The surface covered by the binder lay almost entirely on helices of the target, a TipAS antibiotic-recognition domain-containing protein from Clostridia. It combined many acidic side chains with histidines, serines and several hydrophobic residues.

Target sequence: MNSMIQELWHGNIIPQEDSRTNSKEMKELLGYMSRHHEDLEKSFTDEQKEIFEKFHDCWSEYMSLGEAAIFEYAFKLGARLMHDVMCEDEAK

Starting nanobody (VHH) sequence: QVQLVESGGGVVQPGRSLRLSCAASGFISNIYRMGWYRQAPGKQRELVARIYHYFGYINYADSVKGRFTISRDNSKNTMYLQMNSLKPEDTAVYYCAARVRIKLYSAEDHWGQGTQVTVSS

Residues were numbered sequentially along each chain, not by an antibody scheme, and all replacements were in the binder. Every structure and outcome described here was predicted by computation, and none was measured. The starting design, which served as the initial running best, could not be placed on the target with confidence.

## Candidate 1

F55E and N59D in CDR2 were combined with S106R in CDR3. None of the original residues had assignable contacts. Predicted affinity was essentially unchanged, and the starting design was kept. The binder still lacked a reliable placement, so the result said little about these positions.

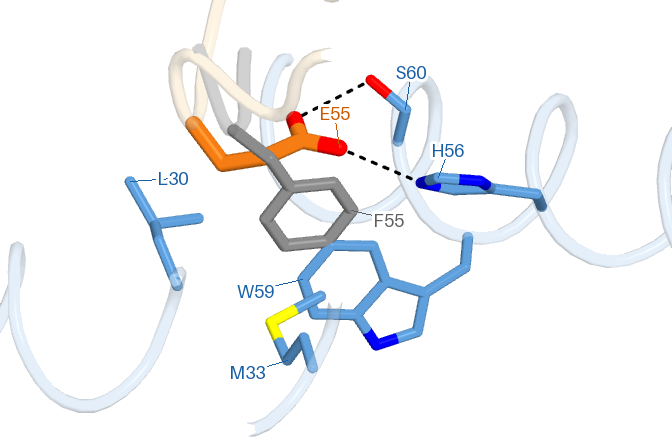
F55E with target L30, M33, H56, W59 and S60, showing the old side chain in gray, the new one in orange and target residues in blue. Here and below, any dashes link polar atoms that lie close in one sampled model; the discussion ignores those that don't recur across predictions.

## Candidate 2

Y52E in CDR2 and R99K in CDR3 likewise replaced residues without defined contacts. Predicted affinity rose sharply, and this candidate became the running best. The binder now adopted a defined position, with its E52 against target H56 and its K99 in a salt bridge with target E53. Lysine plausibly suited this acidic region, but arginine carried the same charge, and the contacts did not explain the size of the gain.

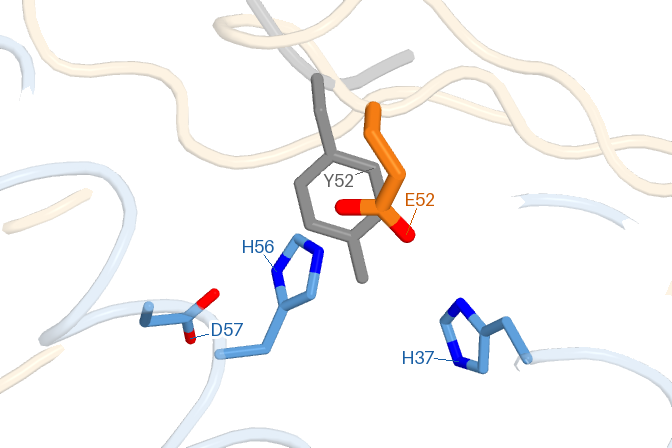
Y52E with target H37, H56 and D57.

## Candidate 3

R50L and Y54N both altered CDR2. Binder R50 had formed a salt bridge with target E41, while binder Y54 had rested on target S60, M63, S64 and E67 and hydrogen-bonded to the last. The candidate was predicted to bind far worse than the running best and was discarded. No reliable binding position remained. Leucine could not pair with a carboxylate, and asparagine was probably too short to cover the tyrosine's site, so either could have been responsible.

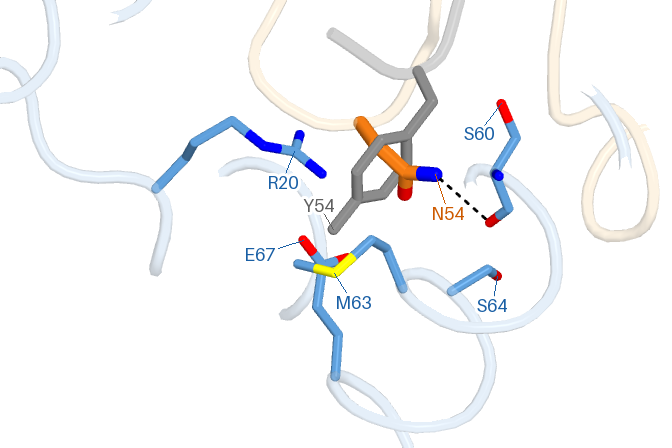
Y54N with target R20, S60, M63, S64 and E67.

## Candidate 4

Y32V in CDR1 accompanied K99A and R101Y in CDR3. Binder Y32 had contacted target D57 and hydrogen-bonded to target E61; binder K99 and R101 had formed salt bridges with target E53 and E61, respectively. Predicted affinity fell steeply, leaving candidate 2 as the running best. The binder lost its defined placement, probably because charged and polar partners for the target's acidic stretch were removed together.

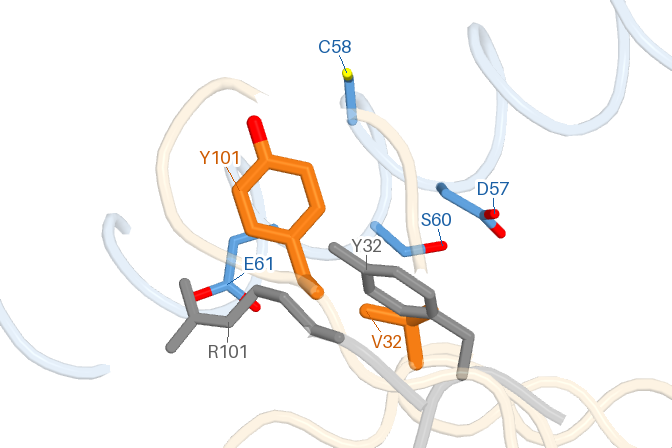
Y32V and R101Y with target D57, C58, S60 and E61.

## Candidate 5

The replacements were Y32N, R50N and N59Y. Binder Y32 had engaged target D57 and E61, binder R50 had paired with target E41, and binder N59 had hydrogen-bonded to the backbone and side chain of target S34. This candidate was far inferior by the score and was dropped. Its position on the target was again unresolved. Loss of binder R50 was shared with candidate 3, suggesting a role for that salt bridge without isolating it.

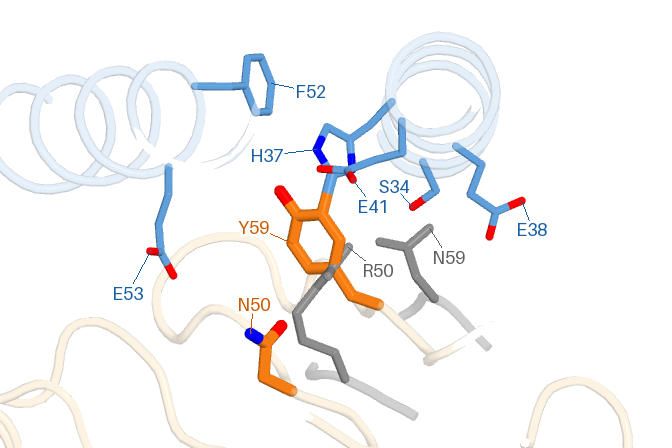
N59Y and R50N with target S34, H37, E38, E41, F52 and E53.

## Candidate 6

E52Y restored the original tyrosine, alongside I58V in CDR2 and Y105G in CDR3. Binder E52 had contacted target H56, the backbone of binder I58 had hydrogen-bonded to target S34, and binder Y105 had lain against target C58. The candidate was predicted to bind better, and all three replacements were carried forward.

Binder Y52 contacted target H37 and H56 and hydrogen-bonded to target E53. Binder V58 kept the backbone bond, whereas G105 only grazed target C58 and E61. Target E38 gained contacts with binder N59 and the Y60 backbone, and was no longer close to the like-charged binder D62. Tyrosine may have suited a site of histidines and a carboxylate better than glutamate did. However, the unplaced starting design also had Y52, so any benefit evidently depended on context.

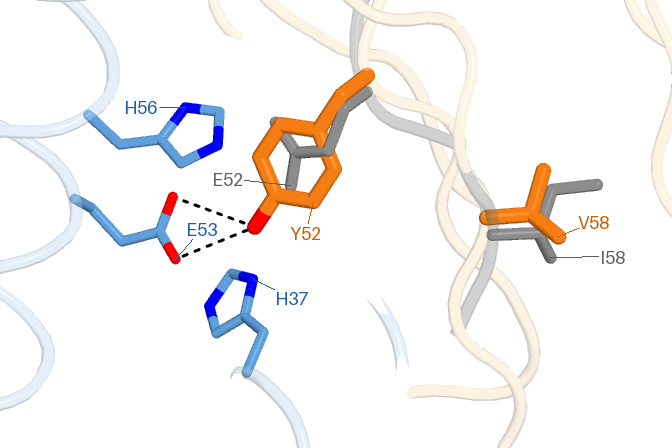
E52Y and I58V with target H37, E53 and H56.

## Candidate 7

R33L, F55M and L104N changed one residue in each CDR. Binder R33 had formed salt bridges with target E53 and D57, binder F55 had nestled among target L30, M33, H56 and W59, and binder L104 had contacted target E61. A large fall in predicted affinity followed, and candidate 6 was retained. Binder L33 merely brushed target E53, M55 reached only target M33, and N104 made no persistent contact. Lost charge pairing and reduced hydrophobic burial probably outweighed gains elsewhere, including a salt bridge from binder R101 to target D57.

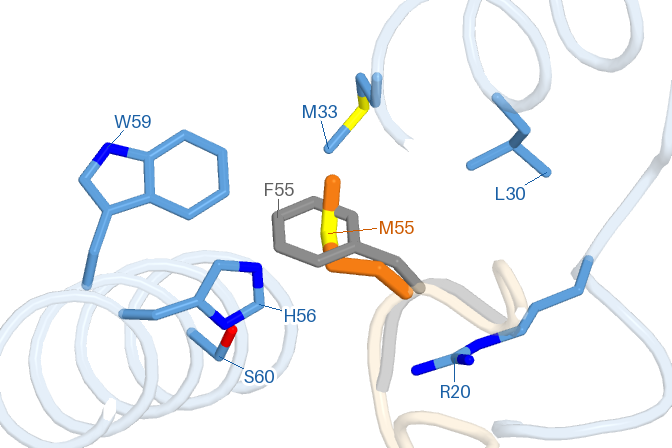
F55M with target R20, L30, M33, H56, W59 and S60.

## Candidate 8

Y32F and Y52L were introduced with G105D. Binder Y32 and Y52 had hydrogen-bonded to target E61 and E53, respectively, and binder G105 had lightly touched target C58 and E61. By the score, the candidate was far inferior to the running best and was set aside. No dependable binding geometry emerged. Removal of both hydroxyls, loss of the ring beside the target histidines, or repulsion between the new aspartate and target E61 could each have contributed.

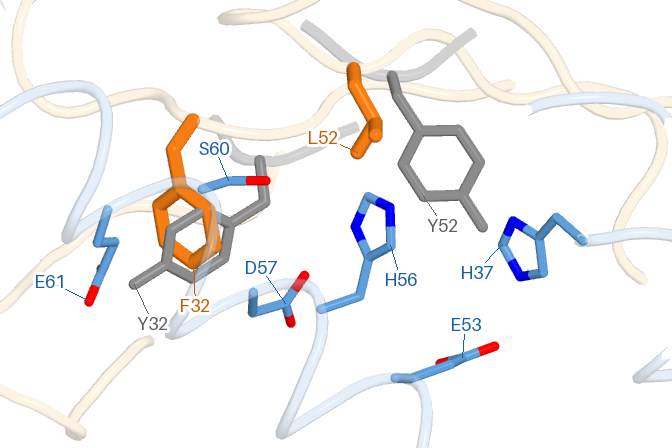
Y52L and Y32F with target H37, E53, H56, D57, S60 and E61.

## Candidate 9

This candidate carried R33G, R101P and G105E. Binder R33 had paired with target E53 and D57, and binder R101 with target E61, which binder G105 had skimmed. Predicted affinity fell greatly, and the running best stood. Binder G33 had no stable partner, while P101 and E105 made only marginal contact with target E61 and C58, respectively. Binder K99 gained a salt bridge to target D57, but several CDR2 contacts disappeared. Removing arginines and adding a carboxylate probably matched the acidic surface poorly, and glycine and proline may also have altered the loops.

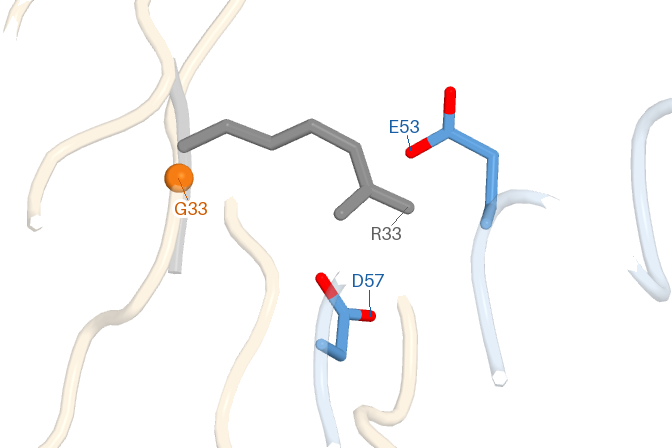
R33G with target E53 and D57.

## Candidate 10

K99R restored the original arginine in CDR3 and was paired with S106D. Binder K99 had by now only skimmed target D57, and binder S106 had made no consistent contact. Predicted affinity rose, making this the running best. Binder R99 lay against target D57 and formed salt bridges with it and target E50, while D106 found no steady partner. Binder R50 gained a hydrogen bond to target H37, although binder R33 lost its bridge to target D57. Arginine's longer reach and broad charged group may have helped in this background, but the starting design had also carried it, and an indirect effect of S106D remained possible.

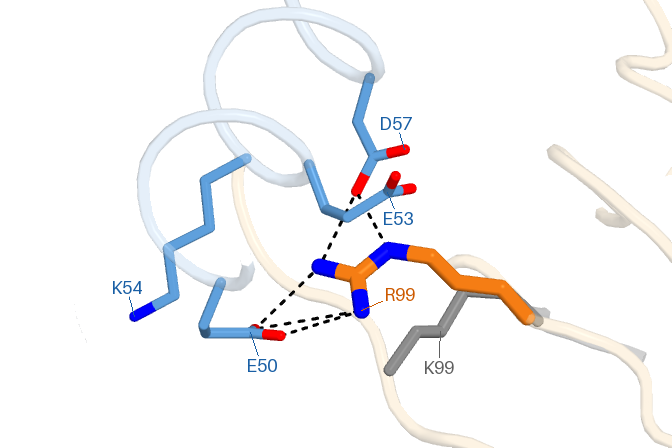
K99R with target E50, E53, K54 and D57.

## Candidate 11

Y54T and Y57L replaced two CDR2 tyrosines. Binder Y54 had covered target S60, M63, S64 and E67. Binder Y57 had spanned target L30, M33, S34, H37 and H56, hydrogen-bonding to both histidines. The candidate was predicted to bind much worse and was not kept. Binder T54 scarcely reached target S60 and M63, and binder L57 retained only target M33 and S34. The neighboring binder F55 also lost contacts, suggesting that these aromatic residues supported one another in covering the helices.

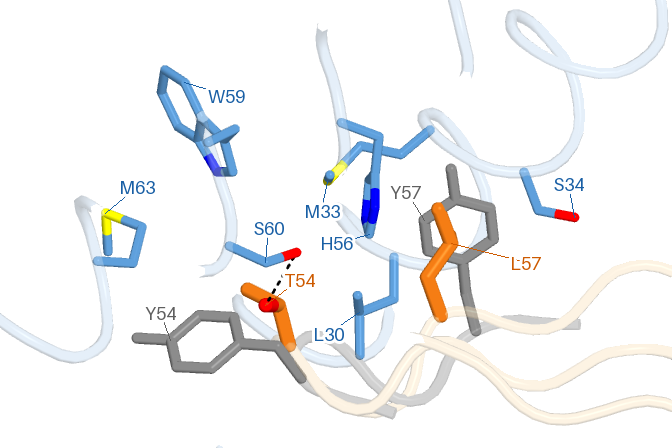
Y57L and Y54T with target L30, M33, S34, H56, W59, S60 and M63.

## Candidate 12

Y32L was combined with F55D. Binder Y32 had engaged target D57 and E61, and binder F55 had occupied the patch formed by target L30, M33, H56 and W59. The result was far inferior by the score, so candidate 10 remained the running best. Binder L32 contacted target E61, while D55 hardly touched target L30. The binder shifted, and its R50 lost both target H37 and E41. A carboxylate was probably ill suited to this largely hydrophobic patch; the neutral result with F55E in candidate 1 had come from a design with no defined interface to lose.

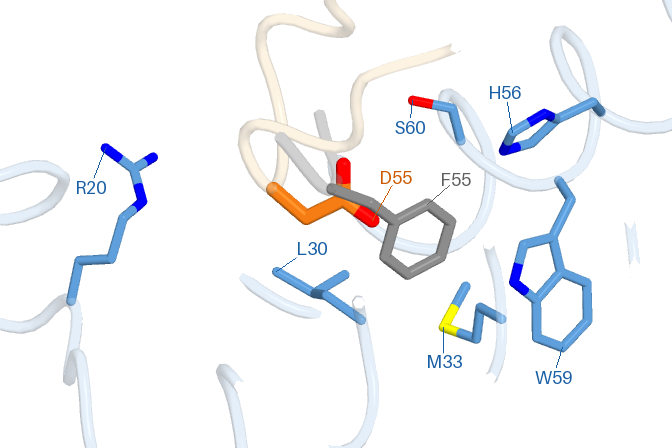
F55D with target R20, L30, M33, H56, W59 and S60.

## Candidate 13

R33S, Y57F and L104R were made together. Binder R33 had paired with target E53, binder Y57 had hydrogen-bonded to target H37 and H56, and binder L104 had grazed target E61. Predicted affinity fell, and none was carried forward. Binder S33 made no lasting contact, and F57 stayed against the target histidines without hydrogen bonds. Binder R104 formed a salt bridge with target E61, which apparently did not offset these losses.

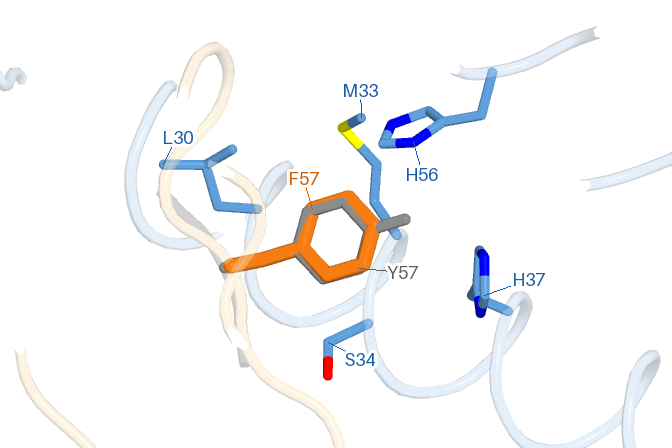
Y57F with target L30, M33, S34, H37 and H56.

## Candidate 14

Y32T and V58T each introduced a threonine. Binder Y32 had rested on target D57 and hydrogen-bonded to target E61, and the backbone of binder V58 had bonded to target S34. Predicted affinity stayed about level, and the running best was unchanged. Binder T58 preserved the backbone bond, whereas T32 only brushed target D57. A new hydrogen bond from the binder G105 backbone to target E61 may have compensated. Tyrosine at binder position 32 thus appeared dispensable in this setting.

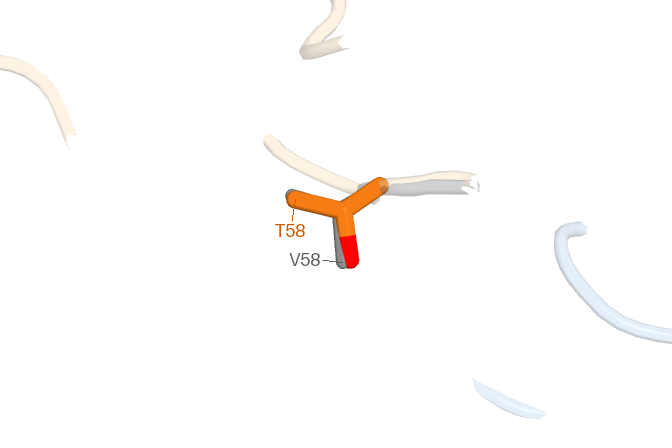
V58T, with no target residue near enough to be drawn.

## Candidate 15

R33S and Y57F recurred without L104R. As before, binder R33 had paired with target E53, and binder Y57 had hydrogen-bonded to target H37 and H56. This candidate was predicted to bind worse than the running best and was rejected. Binder S33 again lacked a partner, and F57 contacted target M33, S34, H37 and H56 without hydrogen bonds. The resemblance to candidate 13 suggested that L104R had mattered little, and that the lost salt bridge, the lost hydroxyl or both were responsible.

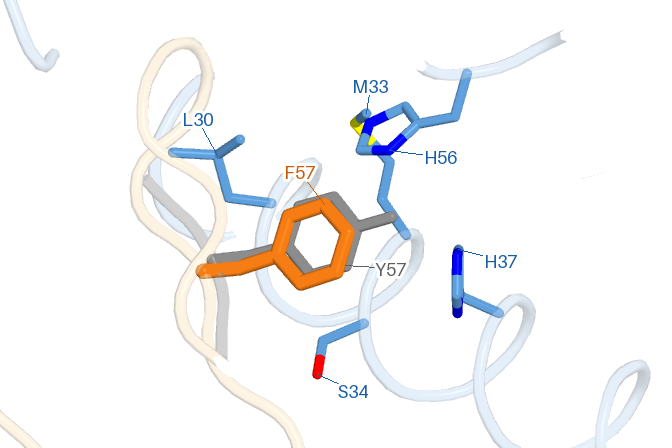
Y57F alongside target L30, M33, S34, H37 and H56.

## Candidate 16

V58I was paired with R101I. Binder V58 had bonded to target S34 through its backbone, and binder R101 had formed a salt bridge with target E61. Predicted affinity fell sharply, and the running best was retained. Binder I58 kept the backbone bond, while I101 touched target E61 without charge pairing. That glutamate also exchanged its hydrogen bond with binder Y32 for one with the G105 backbone. The lost salt bridge was the likelier cause, although V58I was not tested alone.

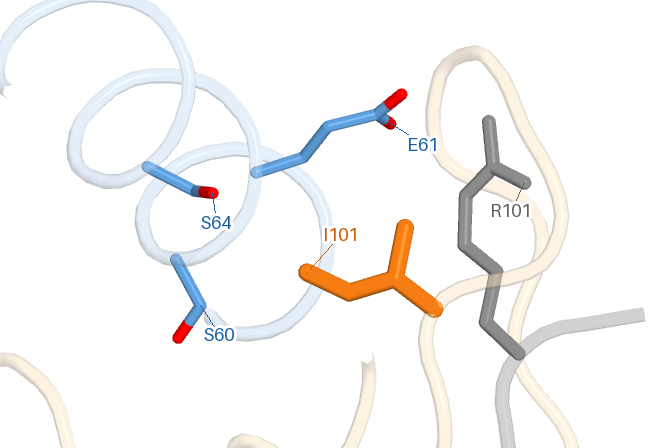
R101I with target S60, E61 and S64.

## Final design and target preferences

Candidate 10 was the overall best, with the sequence: QVQLVESGGGVVQPGRSLRLSCAASGFISNIYRMGWYRQAPGKQRELVARIYHYFGYVNYADSVKGRFTISRDNSKNTMYLQMNSLKPEDTAVYYCAARVRIKLGDAEDHWGQGTQVTVSS

It was predicted to bind far better than the starting design, with moderate confidence in the modelled interface. Both replacements from candidate 2 had been reversed, leaving only I58V, Y105G and S106D. None of these made a substantial side-chain contact with the target, so direct contacts did not explain the gain; an effect on loop conformation was one possibility.

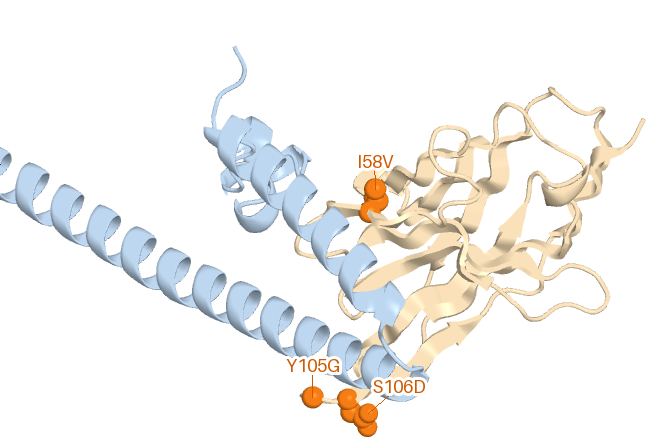
The final complex, with the target in pale blue, the binder in pale orange and side chains that differ from the start as orange spheres.

The predictions favored an aromatic CDR2 over the target's hydrophobic residues and histidines. Binder F55 covered target L30, M33, H56 and W59, binder Y52 and Y57 met target H37 and H56, and binder Y54 lay over target M63 while hydrogen-bonding to target E67. Around this core, they favored basic side chains opposite carboxylates: binder R33 with target E53, R50 with target E41, R99 with target E50 and D57, and R101 with target E61. Binder framework residue K65, which was never varied, paired with target E38. Binder N59 and the backbone at positions 58 and 60 added hydrogen bonds along target S34, H37 and E38.

Threonines at binder positions 32 and 58 were tolerated together. The predictions disfavored smaller or charged replacements for the aromatics at binder positions 54, 55 and 57, and neutral replacements for the interface arginines. Because every candidate carried several replacements, these preferences were better supported as a pattern than at any single position.